User: The target is a class I SAM-dependent methyltransferase from Bacteroidota, possibly just one domain of it: MHEETLKEMARQLRQPHGEHAAEVGERMNKGNQEINLLTIQTLDAQANDVILEIGMGNGFFVKDILSLAPAIHYIGCDFSEPMVEAAILLNKEFINNSQAKFFVASADALPFESPTFNKVFTVNTIYFWDNPASVLHELKRVLKPQGQLLIAIRPKEIMEQYAFTQYGFTMYTKEDLSLLLEENGFKIIQAIEAQEPDQEINGETIKVGSLIICAEKA
The starting design is an 87-residue minibinder: DDDDEMSDEELEALVYKMTRAFSAYLKGNPGNEAVEEFIELLEEAVEALLNGDDDKVEEIFDEMNEHLDENPEIADVFEEILGFIFQ

Predicted structure:
Amino acid sequence: MHEETLKEMARQLRQPHGEHAAEVGERMNKGNQEINLLTIQTLDAQANDVILEIGMGNGFFVKDILSLAPAIHYIGCDFSEPMVEAAILLNKEFINNSQAKFFVASADALPFESPTFNKVFTVNTIYFWDNPASVLHELKRVLKPQGQLLIAIRPKEIMEQYAFTQYGFTMYTKEDLSLLLEENGFKIIQAIEAQEPDQEINGETIKVGSLIICAEKA
Amino acid sequence: DDDDEMSDEELEALVYKMTRAFSAYLKGNPGNEAVEEFIELLEEAVEALLNGDDDKVEEIFDEMNEHLDENPEIADVFEEILGFIFQ
């Protein structure tokens, strides 16, 4: 069952411009787009905001962030050199206009002065943080007074549908994430939970949901 | 039909997300050489995609498919990670 599906998906990967590649791309865009766009909407970016994104991947949503208000300055960090390179290529226009910058950096050792940012956000990265407290200390350090942190995740009840998440992944309920932030110097301002359309993978229904926690530097 | 094609950017993002998830899986399964090899293939694929080296991308994807055929446990993880990525 899954082996045949994996062979078909791997075949789709071999044909980046193939006609059947659209099925993979459409599903990926739909899920990623909803949580990312909801997070970007929740940012409530203001004119002249300096905004840091942690783990922006190839920077696909940078254009959406920059459109929220005039004179936004976007900075993206990702641990992956290839992803930073991809983000630079995709967003050349915004770099040339001094609207965006990208850095290869680990989230626990950010190359920025204290304080710098009005807002910091990250989508689907917290599961991979080896030391969440170290990362949160850096995010708090680079945020300006009254600066806001948004963390968007798939909550534990969504993530645990996959057996692989039992290894090397840290999953969070709303309560787990709220406590982690409060213990590390943030005050919770808002929590948004959204149910997204179910997906079917290999004949199984997979529930999809998102949690966005907005916190203020305490 | 252009609307039906996965863009190069979409494919790069897919391979990158796959790489991150497998790297996390390896941390929970240290010393698994089959997982280590698959991660190397994923990293090479990202680089080839960024360089626009279509021949190299095709070669790497063929190797990935062969690796998945030879390693059913990795194929199982690949399917689950695809499901996670598509959320």
Where do they meet?

Expert: Binder helices 1 and 4 supply most contacts. They reach nonpolar target residues such as L13, M28, F128, Y162 and F164, and polar ones such as N32 and R154. All structures and effects here come from comparing computed models, with nothing measured.

User: The first trial is E80L/F84Y, in helix 4. Binder E80 hydrogen-bonds to the backbone of target A163 and F164, while F84 nestles among target Y127, M159, Y162 and F164. Briefly: its predicted effect on binding?

Expert: It impairs it greatly, and no reliable placement emerges. Leucine cannot make those hydrogen bonds, and tyrosine may push a hydroxyl into a greasy pocket. Either could be responsible.

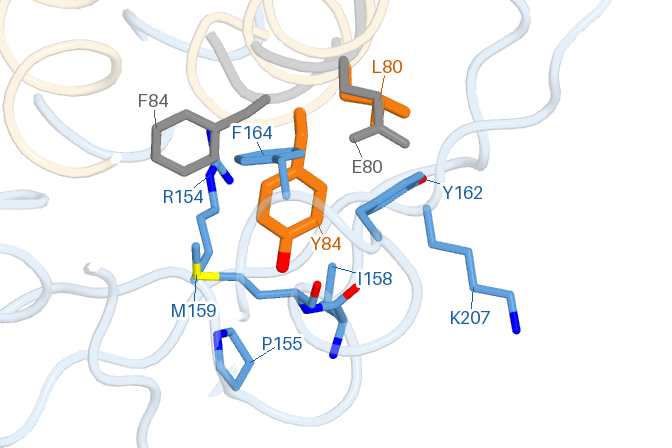
E80L/F84Y near target M159, Y162 and F164, with old side chains gray, new ones orange and target residues blue. In every panel, a dashed line is a polar contact in that particular model; some don't hold up in repeat predictions, and the text doesn't count them.

User: In helix 1, binder L14 touches target L13 and M28, and A24 touches target F128 and F169. Is the interaction likely to be reinforced by L14I/A24G?

Expert: No, likely left as is. I14 keeps only target L13, G24 merely grazes the loop around target F169, and a few contacts vanish elsewhere. These small losses seem tolerable, but the starting design remains the running best.

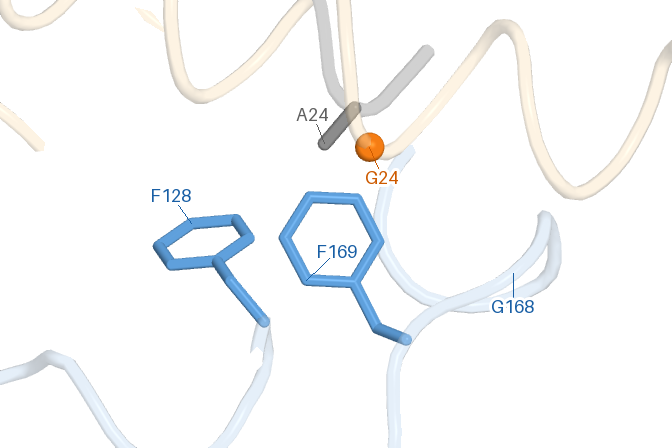
A24G beside target F128, G168 and F169.

User: Binder F61, in helix 3, rests on target L13, and I81, in helix 4, on target F164. Would F61D/I81F be expected to bind less well than the running best?

Expert: Yes, less well, with an uncertain pose. Aspartate puts a charge against a leucine, and a ring at 81 may crowd target F164, though the two are not separated.

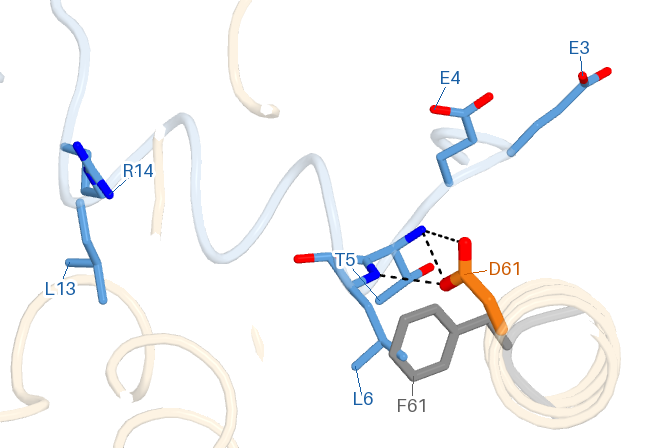
F61D near target L6, L13 and R14.

User: Binder G28, in helix 1, brushes target Y167 and G168, while D76, in helix 4, has no consistent contact. Briefly: G28V/D76H and predicted binding?

Expert: It weakens it sharply, leaving no trustworthy pose. Valine may lack room where glycine approaches the target loop, but an effect of H76 cannot be excluded.

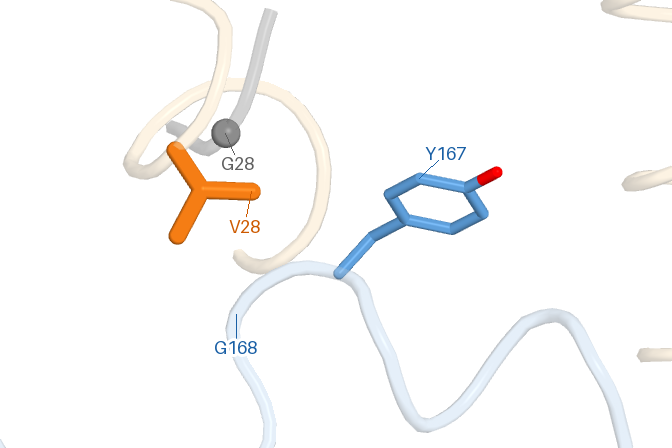
G28V beside target Y167 and G168.

User: Binder E80 hydrogen-bonds to the backbone of target A163 and F164, and the backbone of G83 to target Y162. Is E80Q/G83A likely to reinforce the interaction?

Expert: No, it probably changes little. The pose shifts, A83 meets target I201, and binder F78 leaves target L13. Q80 keeps both hydrogen bonds, suggesting that they need no negative charge.

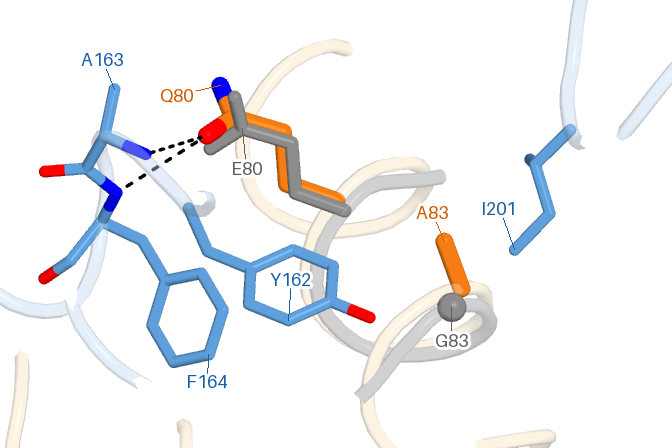
E80Q/G83A with target Y162, A163, F164 and I201.

User: In helix 1, binder R20 lies against target F128, and Y25 against target Y167. Would R20Q/Y25R bind less well in the model?

Expert: Yes, far less well, and its position is unresolved. Arginine and tyrosine both offer broad, flat surfaces to aromatic rings, so shortening one and replacing the other may disrupt that fit.

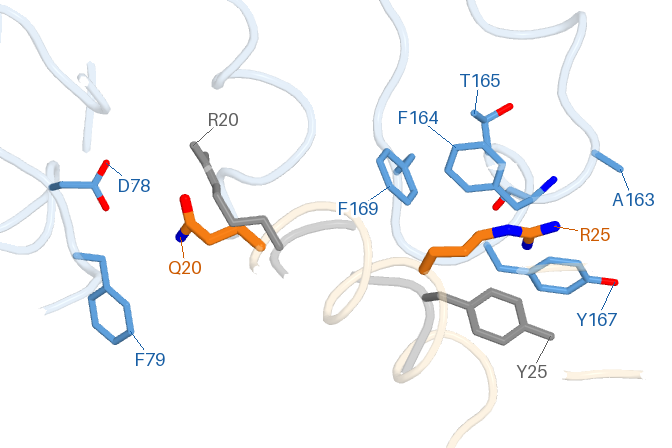
R20Q/Y25R laid onto the earlier design's pose, near target F164, Y167 and F169.

User: Binder V15, in helix 1, grazes target L13, and L82, in helix 4, makes no lasting contact. Briefly: what is predicted for V15A/L82I?

Expert: It impairs binding, and no dependable pose appears. Such sparse contacts do not explain this. The substitutions might disturb packing between the binder's own helices.

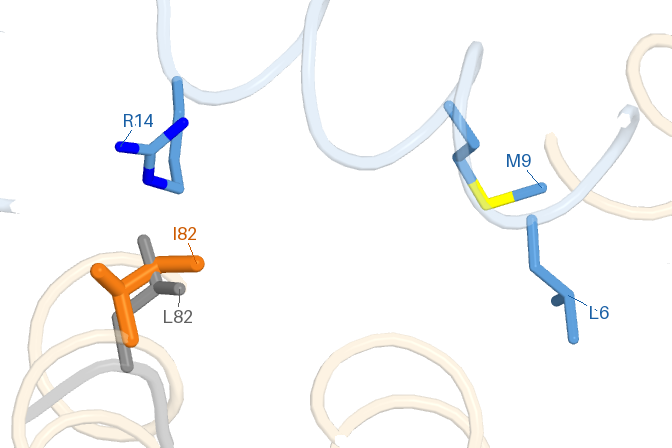
L82I near target L6, M9 and R14.

User: Binder M6, in helix 1, touches target V24 and G25. F86, in helix 4, touches target V24, R27 and M28, and its backbone hydrogen-bonds to target Q199. Is M6L/F86M likely to reinforce the interaction?

Expert: Yes, likely reinforced, and it becomes the running best. L6 meets target G25 and M28, M86 also meets target M28, and the backbone bond to target Q199 now comes from binder G83. Flexible methionine may fit here more easily than a rigid ring, although L6 could equally contribute.

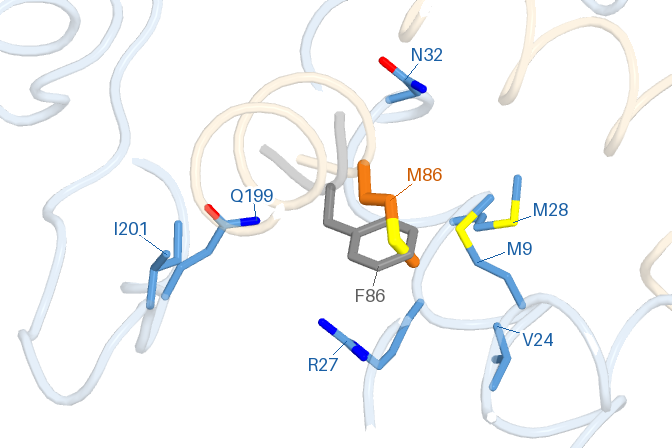
F86M among target M9, V24, R27 and M28.

User: The backbone of binder E9, in helix 1, hydrogen-bonds to target N58, and I81 rests on target F164. Would E9G/I81E be predicted to bind less well than the running best?

Expert: Yes, much less well, without a credible pose. Glycine can loosen a helix, and glutamate replaces a nonpolar contact with a charge. Both trials altering I81 fare poorly, but neither isolates it.

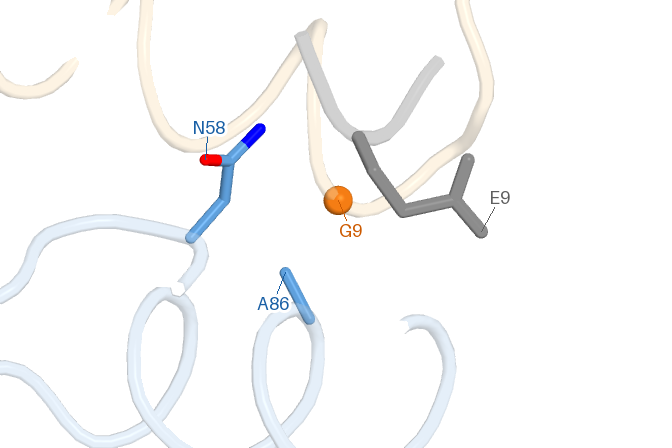
E9G beside target N58 and A86.

User: Binder E9 has that backbone bond to target N58, and V85 would replace I85, which now only skims target N32. Briefly: E9L/I85V and predicted binding?

Expert: It improves it, so both substitutions carry forward. L9 settles against target A86, L89 and L90, V85 still skims target N32, and binder L14 gains target M9. Leucine plausibly suits that nonpolar patch better than glutamate, though the gain belongs to the pair.

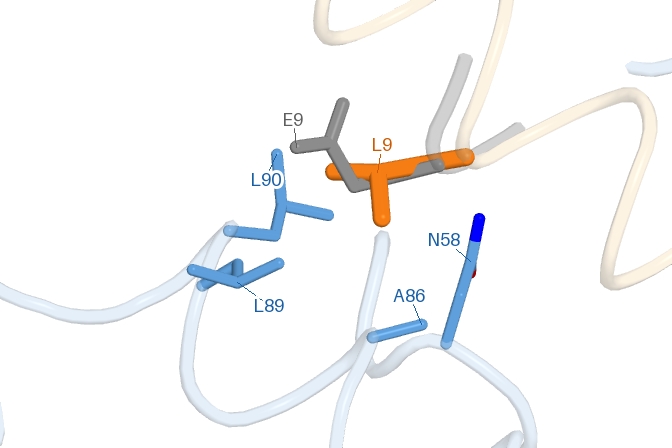
E9L with target N58, A86, L89 and L90.

User: Binder R20 lies on target F128. The terminal Q87 hydrogen-bonds to target N32, R154, Y162 and Q199 and touches target V208. Is R20N/Q87S likely to reinforce the interaction?

Expert: No, likely undermined. N20 hardly reaches target F128, and S87 keeps only glancing contacts in place of the hydrogen bonds. Both side chains are probably too short.

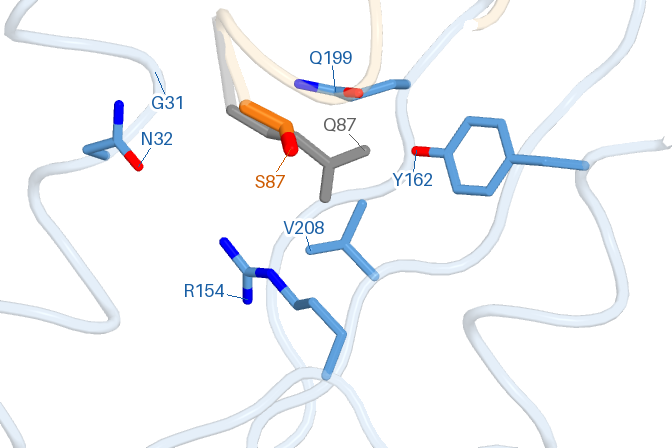
Q87S near target N32, R154, Y162 and Q199.

User: Binder L9 covers target A86, L89 and L90, while D54, in helix 3, has no regular partner. Would L9T/D54E be expected to bind less well than the running best?

Expert: No, about as well, and it is not adopted. T9 just brushes target N58 and A86, while E54 hydrogen-bonds to target H2. The new bond may offset the lost packing, or leucine may matter less than its contacts suggest.

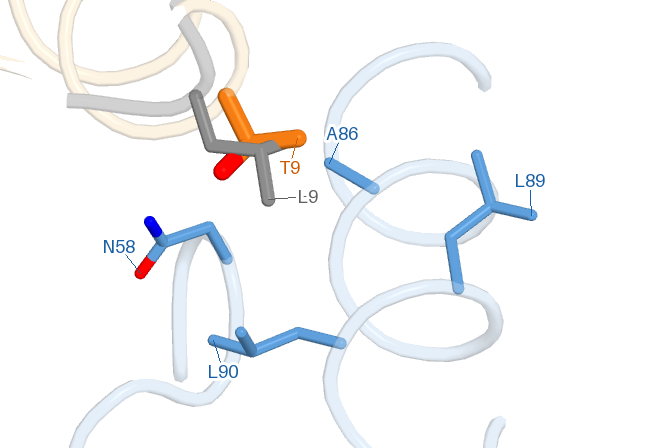
L9T with target N58, A86, L89 and L90.

User: In helix 3, binder I60 makes no stable target contact, and N65 touches target L6. Briefly: I60V/N65A and predicted binding?

Expert: No appreciable effect. V60 remains out of contact and A65 still touches target L6, so the trimmed atoms apparently contribute little.

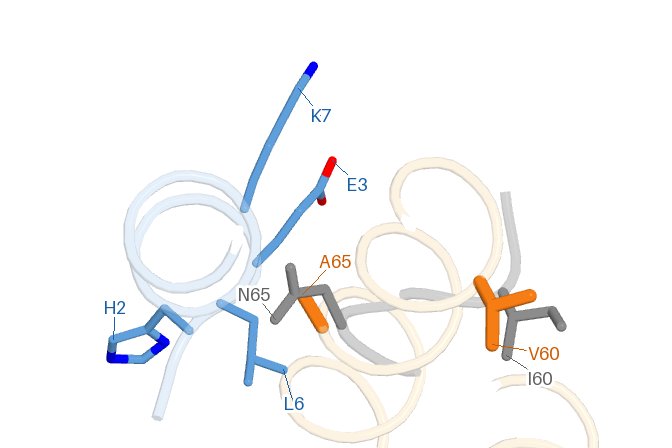
I60V/N65A with target H2, E3, L6 and K7.

User: Binder E12, in helix 1, grazes target M83 and A86, and L50, in helix 2, sits on target P82. Is E12A/L50V likely to reinforce the interaction?

Expert: Yes, likely by a large margin, making it the running best. The pose shifts, with V50 touching target P82, E85 and A86, and A12 grazing target M83. Binder E10 and K17 gain hydrogen bonds to target N29 and N32, and binder F61 regains target L13. Smaller side chains may let the binder sit closer to this target helix, though neither substitution is tested alone.

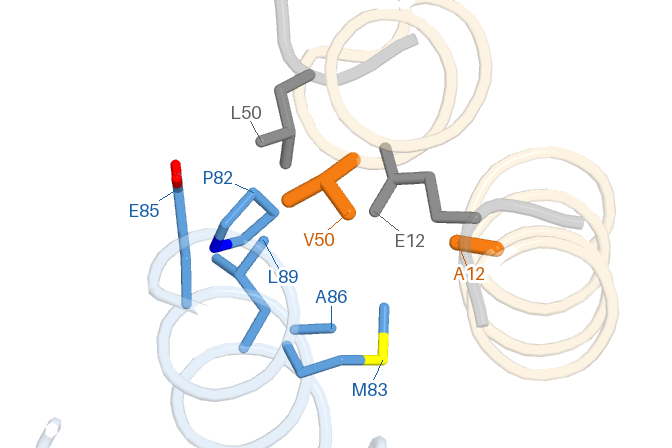
E12A/L50V against target P82, M83, E85 and A86.

User: Binder V50 now touches target P82, E85 and A86, and Q87 hydrogen-bonds to target N32, R154, Y162 and Q199. Would V50K/Q87A be predicted to bind less well than the running best?

Expert: Yes, less well. K50 forms a salt bridge with target E81 but loses target E85 and A86, and A87 keeps just a backbone bond to target R154. Helix 1 also trades contacts, losing bonds to target N29 and N58 while binder D2 pairs with target K92. The new salt bridges apparently cannot make up for the lost fit and hydrogen bonds.

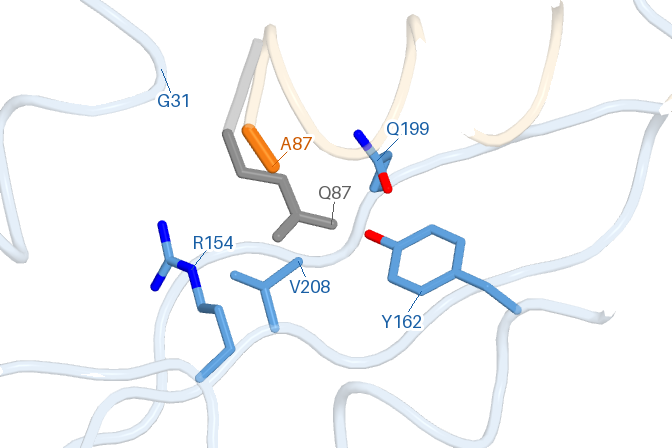
Q87A near target R154, Y162, Q199 and V208.

User: Binder K17, in helix 1, hydrogen-bonds to target N32, and E80 to the backbone of target A163 and F164. Briefly: K17R/E80Y and predicted binding?

Expert: Essentially no effect. R17 only skims target N32, and a few contacts disappear elsewhere. Y80 gives up the bonds to the target backbone but spreads over target Y162, F164, I201 and N202 and hydrogen-bonds to target E204, which may compensate.

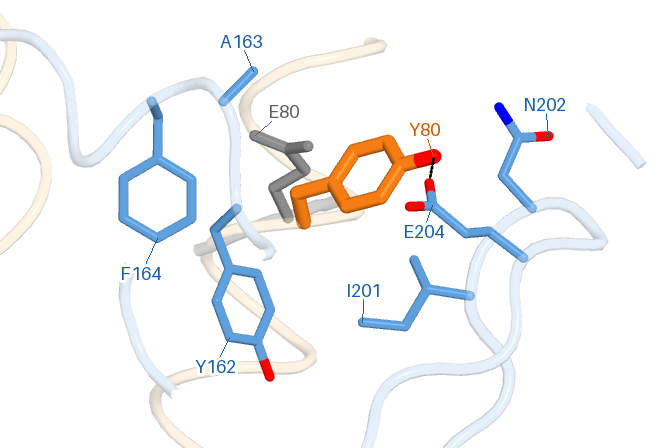
E80Y among target Y162, F164, I201, N202 and E204.

User: Which design comes out best overall?

Expert: The one carrying M6L/E9L/E12A/L50V/I85V/F86M: DDDDELSDLELAALVYKMTRAFSAYLKGNPGNEAVEEFIELLEEAVEALVNGDDDKVEEIFDEMNEHLDENPEIADVFEEILGFVMQ
It is predicted to bind far better than the start, with a confidently modelled interface.

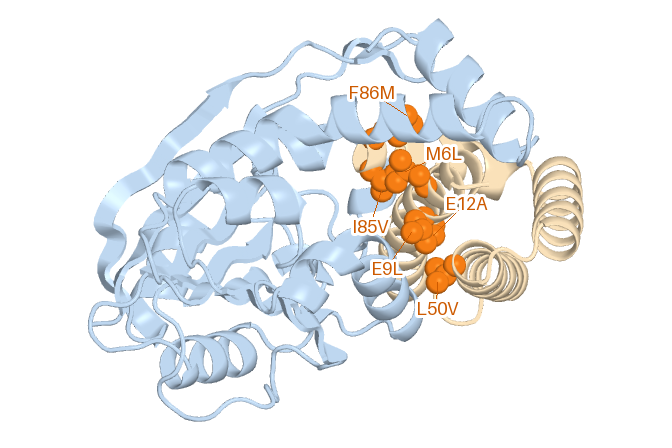
The whole final complex, with the target pale blue, the binder pale orange and side chains differing from the start as orange spheres.

User: What does this target want from a binder?

Expert: Since every trial pairs substitutions, the preferences at single positions are inferences. The predictions favor nonpolar F84 and I81 against target F164, and long R20 and aromatic Y25 along the patch of target F128 and F164. Binder F61 covers target L13, and M86 lies against target M9 and M28.

They also favor compact residues at binder 12 and 50, facing the target helix that runs from P82 to L90, with leucine a suitable choice at 9. Glutamine at 87 has the reach to hydrogen-bond to target R154, Y162 and Q199. Position 80 is more flexible, accepting glutamate, glutamine or tyrosine, each of which finds a hydrogen bond.

The predictions argue against charges at binder 61 or 81, shortening 20 or 87, lysine at 50, and added bulk at 28, 81 or 84. Even V15 and L82, with little initial target contact, are best left unchanged.